Swaps in a nanobody designed against ribosomal protein bL21

The target is large ribosomal subunit protein bL21 from Rickettsia peacockii: MFAVIKAGGKQYKVDRNSIIKVEKIDGELGSKIQFDQVLMIGEYSKPSFIGTPIVKGAVVTAEITNQLKDNKIIVFKKKRRKNYRRKAGHRQELTELKILDITKQ

The starting nanobody, numbered sequentially along its chain: QVQLQESGGGLVQPGGSLRLSCTASESLSSIDTMGWYRQISGKERELVARIYIRYGTIDYSDSVKGRFTITRDNTKNTVYLQMNSLKRGDTAVYYCNALVRREDYSLDIWGQGTQVTVSS

A model of the two together, with the target as the first chain:
Amino acid sequence: MFAVIKAGGKQYKVDRNSIIKVEKIDGELGSKIQFDQVLMIGEYSKPSFIGTPIVKGAVVTAEITNQLKDNKIIVFKKKRRKNYRRKAGHRQELTELKILDITKQ
Amino acid sequence: QVQLQESGGGLVQPGGSLRLSCTASESLSSIDTMGWYRQISGKERELVARIYIRYGTIDYSDSVKGRFTITRDNTKNTVYLQMNSLKRGDTAVYYCNALVRREDYSLDIWGQGTQVTVSS
């Protein structure tokens, strides 16, 4: 069983025990997260549920396993896109999550 | 980061009363649910009382129904658990819990726990 979740404007295909990195979530290590923006739940042979746009009653539970910080700033394309600078800060901070469970009521 | 500040535990005789409080570091309007769980020694953590902040719906475990009352004060970002007619079986560590809502997810936050001891 896998799910596709939406978080921070991106989509992630996950199953139990998947490790993903998302934009920073304010929380201590070991904190539990519930994602309710579930776009799809499926099995290997075919998807069981497809959201329009959200699969109602579906929740993906995760645990914060690391808070990551990149001290290096990528400046290459930013010079050509004036003022893109102001939002690039969150590219330096990521949260690592372990997927614990996928449930649907 | 959201923090939960707990207070109000202690030692009380059977039949006595205690009031627990739990204050969130941000507005209750960003919180889906808030309440208490307890851990009796040697057992798993269990729900005691929970309030759904937006709608005011309250869940009590059967073991405390009619004896415990959960209330809130939105101006202080605080919930209270009034515990009356306490029994020796209510002895536990009581943990405040909040399910804090964000745009795409909810974050499960716990207090450090407050000991409640019912003993003569």

All structures and effects on binding here are computed predictions, not measurements.

With D104H, predicted binding is greatly weakened relative to the starting design, our running best. Asp104, in the binder's CDR3, rests against target Ala7 and hydrogen-bonds to the backbone of Gly8. Histidine may lose that bond without offering a useful substitute, but the variant has no reliable pose in which to check.

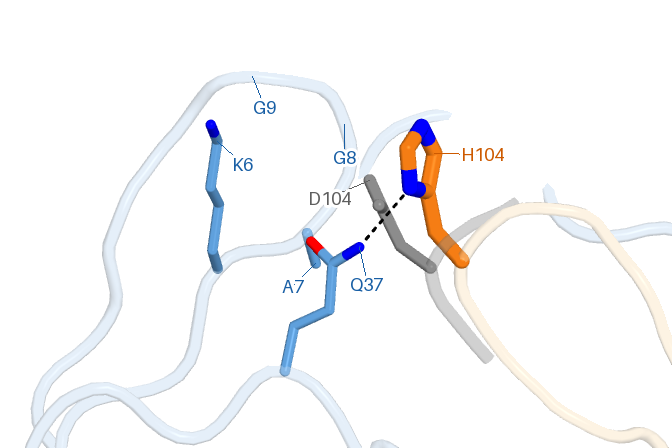
D104H beside target Ala7 and Gly8, with the old side chain gray, the new one orange and target residues blue. These views use one predicted model apiece and draw its polar contacts as dashes; some don't hold up in repeat predictions, and the text doesn't count them.

The L99D variant is expected to bind far more weakly than the running best. Binder Leu99, also in CDR3, only grazes target Gln34, yet with aspartate the complex cannot be placed confidently. So slight a contact hardly explains this; perhaps the leucine supports the loop's shape.

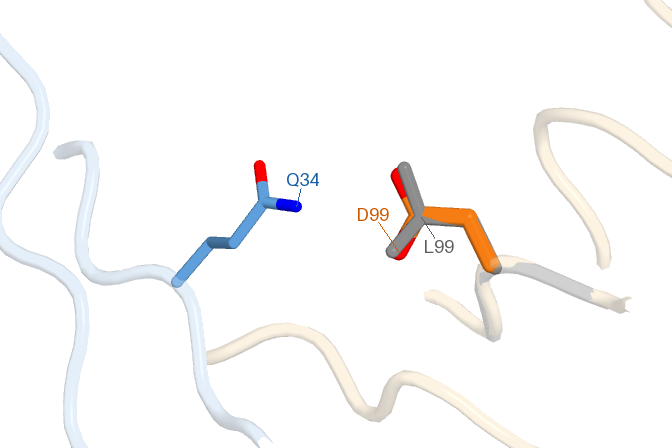
L99D laid onto the earlier design's pose, with target Gln34.

Y105G probably makes a much worse binder, as modelled. Tyr105 in CDR3 lies against target Ile25, Ile33 and Phe35, a hydrophobic patch well suited to an aromatic ring. Glycine removes the ring and adds backbone freedom, and no convincing pose remains.

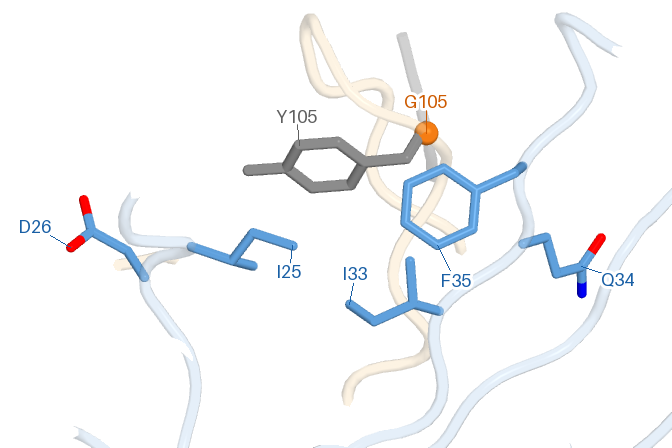
Y105G laid onto the earlier design's pose, with target Ile25, Ile33 and Phe35.

For D32K, the computed verdict is roughly neutral. Binder Asp32, in CDR1, has no lasting contact with the target, whereas lysine forms a salt bridge to target Asp36. Binder Leu99 also settles against target Gln34, but binder Arg101 loses its own bridge to Asp36. One positive partner seems simply to replace another, and the swap is not kept.

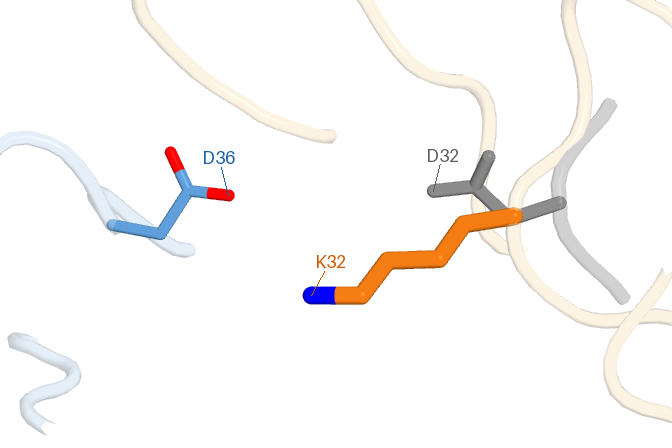
D32K with target Asp36.

Applied together, Y105T/L107Y are predicted to be highly detrimental. Threonine offers the target's hydrophobic patch much less surface than Tyr105, while tyrosine adds bulk where CDR3's Leu107 meets target Ile33. The pose becomes uncertain, and either swap could be responsible.

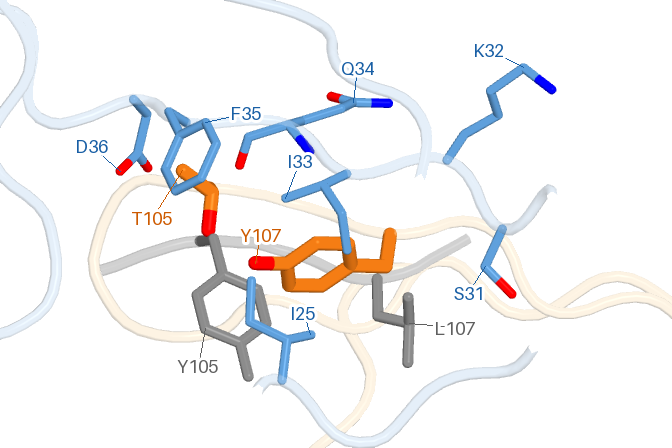
Y105T/L107Y laid onto the earlier design's pose, with target Ile25, Ile33 and Phe35.

With D104N/S106G, predicted binding falls far below the running best, and no dependable pose emerges. Asparagine keeps roughly the shape of binder Asp104 but drops its charge. Ser106 in CDR3 pairs backbone to backbone with target Gln34, a bond glycine could still make, though from a floppier chain. The two effects cannot be separated here.

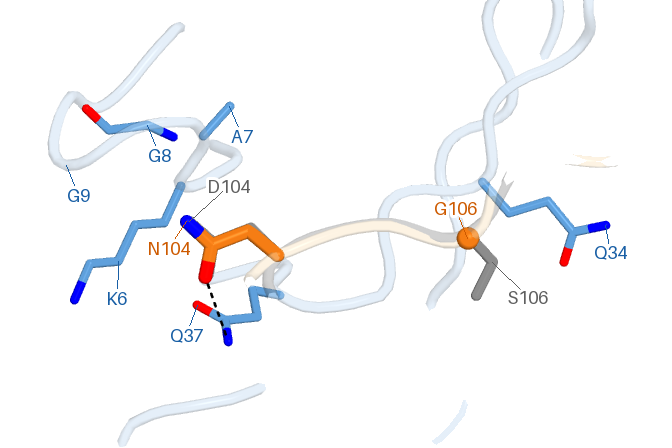
D104N/S106G with target Ala7, Gly8 and Gln34.

The R101L variant is expected to bind much more weakly. Arg101 in CDR3 supplies the salt bridge to Asp36, in a target loop, and leucine cannot replace it. Unlike D32K, this swap brings no substitute positive charge, which may be why the complex no longer settles into a clear arrangement.

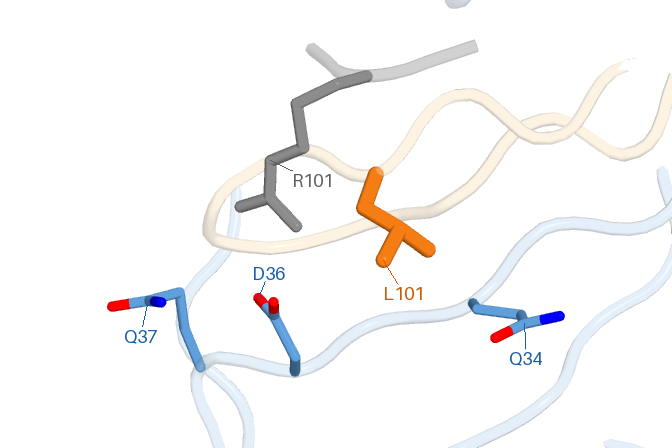
R101L laid onto the earlier design's pose, with target Gln34, Asp36 and Gln37.

S106I probably gives a better binder, by prediction, and becomes the running best. Isoleucine keeps the backbone hydrogen bond that Ser106 makes with target Gln34, so the contacts alone do not explain the gain. Gln34 lies in a strand, and a beta-branched residue may favor the extended shape needed to pair with it.

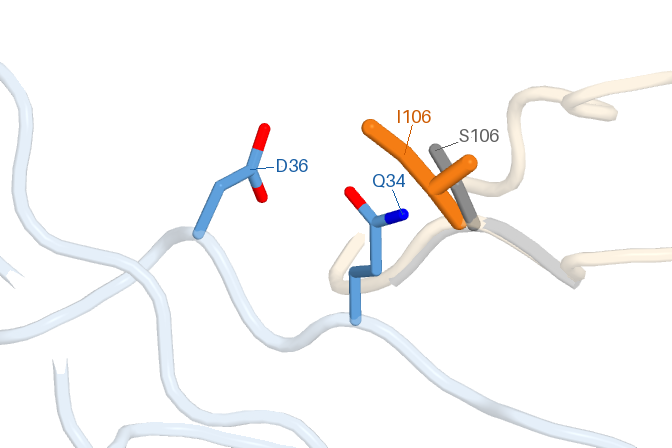
S106I with target Gln34 and Asp36.

For L99M/Y105R, the computed verdict is a large loss, with no trustworthy pose. Methionine is a mild replacement for binder Leu99 at its glancing contact with target Gln34. Arginine puts a charge where Tyr105 covers target Ile25, Ile33 and Phe35, making it the likelier culprit, although neither swap is tested alone.

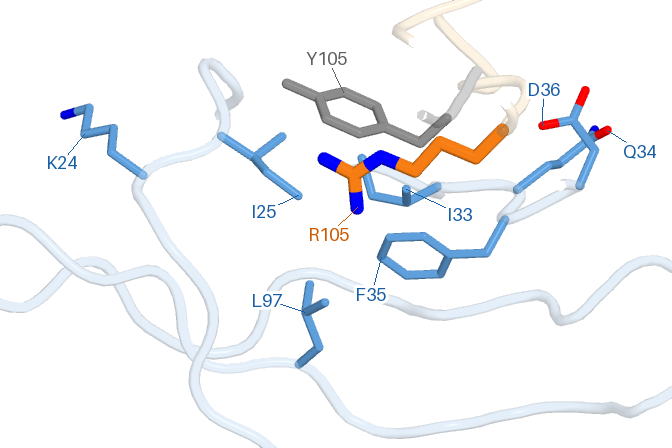
Y105R laid onto the earlier design's pose, with target Ile25, Ile33 and Phe35.

Applied to the running best, I106G is predicted to harm binding severely. The backbone bond to target Gln34 survives and binder Leu99 now leans on that residue, while the binder's framework Gln1 loses contact with target Asp26 and Gly27. Serine, isoleucine and glycine all make the same bond, so the differences plausibly reflect how well each holds the backbone extended.

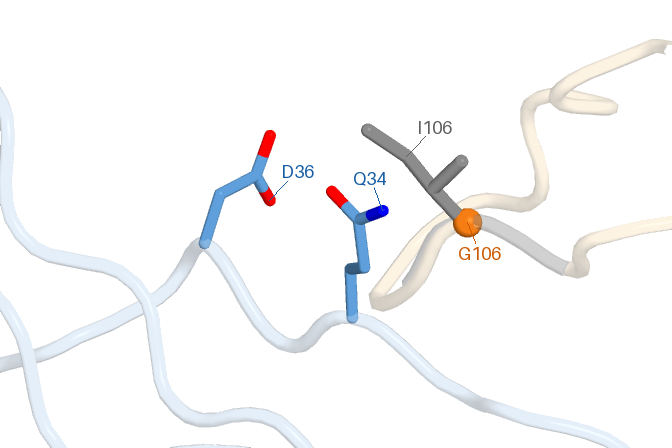
I106G with target Gln34 and Asp36.

With R101F, predicted binding is sharply weakened and the pose is unresolved. Phenylalanine has bulk comparable to binder Arg101 but no charge to offer target Asp36. Together with the leucine result, this suggests that hydrophobic surface cannot stand in for the salt bridge.

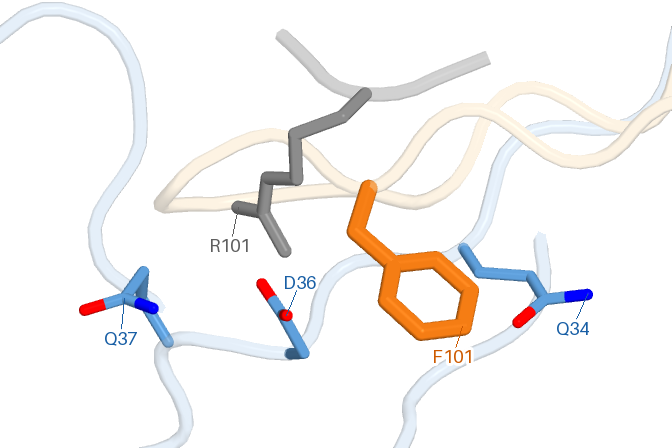
R101F laid onto the earlier design's pose, with target Gln34, Asp36 and Gln37.

The L107R variant is expected to bind far less well than the running best. Binder Leu107 makes a nonpolar contact with target Ile33, and a long, charged arginine is presumably a poor match there. Without a credible pose, that remains an inference.

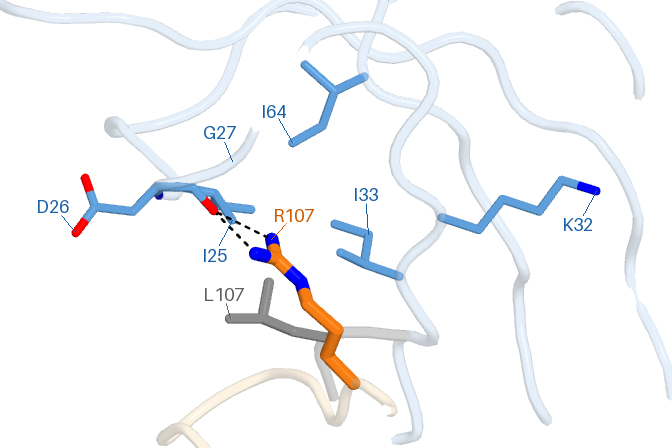
L107R with target Ile25, Lys32 and Ile33.

Y105T on its own probably makes a much poorer binder, again with no settled pose in the prediction. Threonine appears too small to cover target Ile25, Ile33 and Phe35 as the binder's tyrosine does. This swap could therefore account for the earlier Y105T/L107Y loss without any help from its partner.

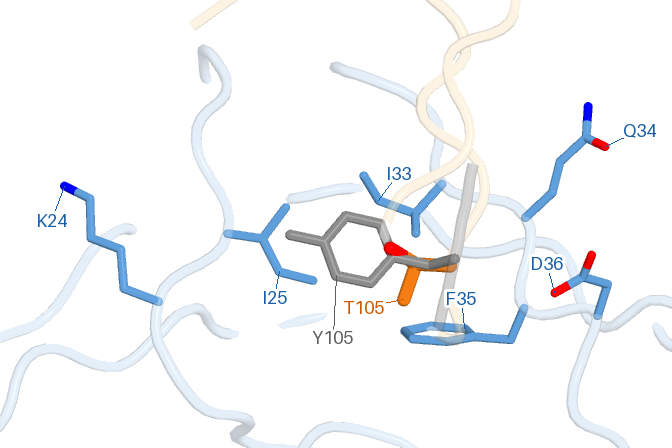
Y105T laid onto the earlier design's pose, with target Ile25, Ile33 and Phe35.

For L107I/D108E, the computed verdict is a gain, and both swaps join S106I in the running best. Binder Ile107 keeps leucine's contact with target Ile33 and also reaches Ser31. Next along CDR3, Glu108 retains the backbone-to-backbone bond with target Lys32 but gives up the packing that Asp108 had against it. Another beta-branched residue may suit this strand pairing, but the credit belongs to the pair.

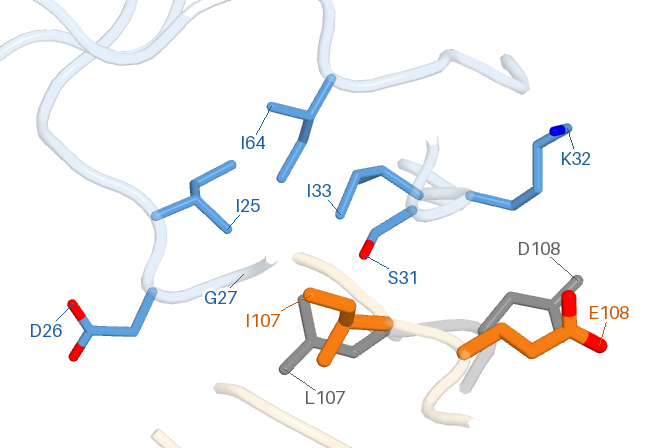
L107I/D108E with target Ser31, Lys32 and Ile33.

Applied together, D104S/I107Y are predicted to be strongly detrimental. Binder Ser104 preserves aspartate's contacts with target Ala7 and Gly8, and binder Glu103 gains a hydrogen bond to the backbone of target Gln37. Tyr107, however, only brushes target Lys32 and Ile33, in place of isoleucine's packing on Ser31 and Ile33, and binder Glu108 loses its backbone bond to Lys32. The bulky ring may pry this end of the pairing apart, though serine could contribute to the loss.

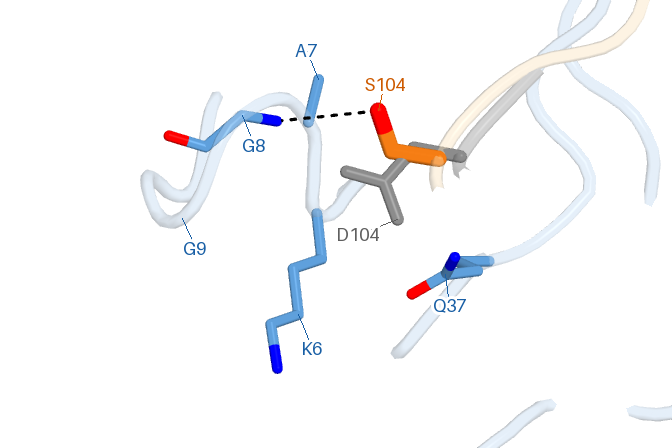
D104S with target Ala7, Gly8 and Gln37.

With D104W, predicted binding improves, and the swap is carried into the running best. Tryptophan gives up aspartate's hydrogen bond to target Gly8 but spreads across Ala7, Gly8, Val22, Glu23, Ile25 and Phe35. Binder Glu103 also bonds to the backbone of target Gln37, and binder Ile106 now rests against target Gln34. The broad indole seems to cover a largely nonpolar surface that aspartate leaves unused, and for which the smaller, more polar histidine may be inadequate.

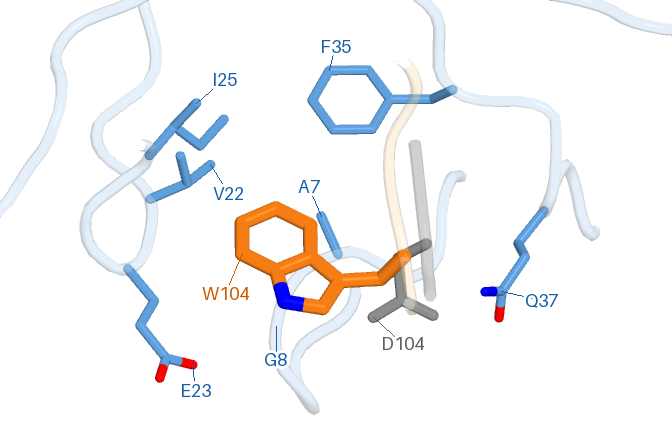
D104W with target Ala7, Gly8, Val22, Glu23, Ile25 and Phe35.

The Y105N variant is expected to bind far more weakly than the running best. Asparagine puts a short polar amide where the binder's tyrosine covers target Ile25, Ile33 and Phe35, and confidence in the pose is lost. Even with Trp104 sharing part of that patch, the ring at 105 appears necessary.

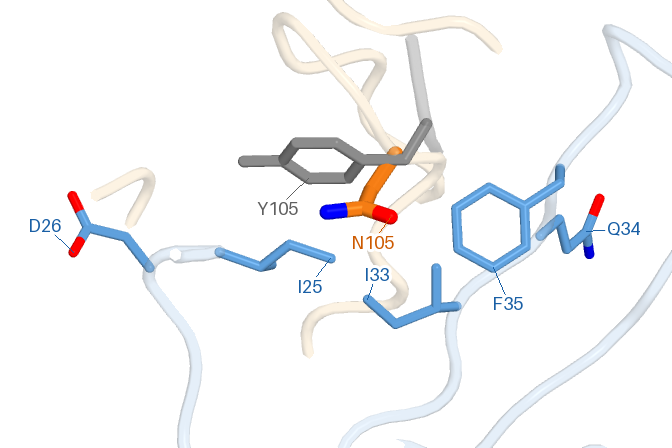
Y105N laid onto the earlier design's pose, with target Ile25, Ile33 and Phe35.

The best design overall carries D104W/S106I/L107I/D108E, has a confidently modelled interface, and is predicted to bind far better than the start: QVQLQESGGGLVQPGGSLRLSCTASESLSSIDTMGWYRQISGKERELVARIYIRYGTIDYSDSVKGRFTITRDNTKNTVYLQMNSLKRGDTAVYYCNALVRREWYIIEIWGQGTQVTVSS

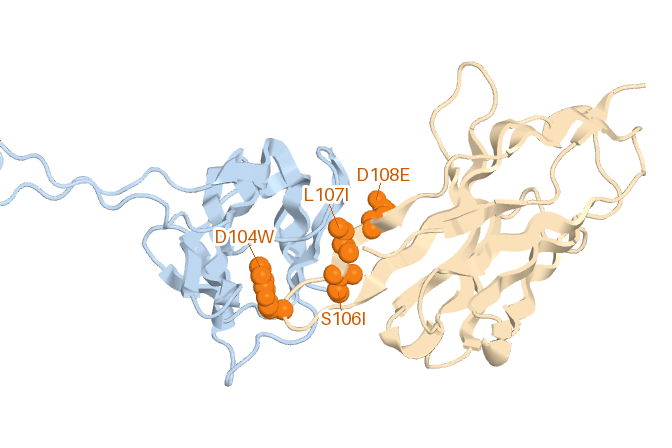
The final complex, with the target pale blue, the binder pale orange and the side chains that differ from the start as orange spheres.

For this target, the predictions favor a CDR3 that runs alongside the strand from Ser31 to Phe35 and covers the neighboring hydrophobic surface with large aromatic rings. Binder position 104 does best with tryptophan, reaching from target Ala7 and Gly8 to Val22, Ile25 and Phe35. Position 105 favors tyrosine over target Ile25, Ile33 and Phe35. Binder positions 106 and 108 supply backbone bonds to target Gln34 and Lys32. Isoleucine is preferred at 106, and an isoleucine at 107, against target Ile33, does well in combination with Glu108. Target Asp36 appears to want a positive partner, supplied here by binder Arg101.

The predictions argue against histidine at binder position 104, small or polar replacements at 105, glycine at 106, and arginine or probably tyrosine at 107. They also disfavor hydrophobic replacements for Arg101, and aspartate at 99, even though Leu99 hardly meets the target.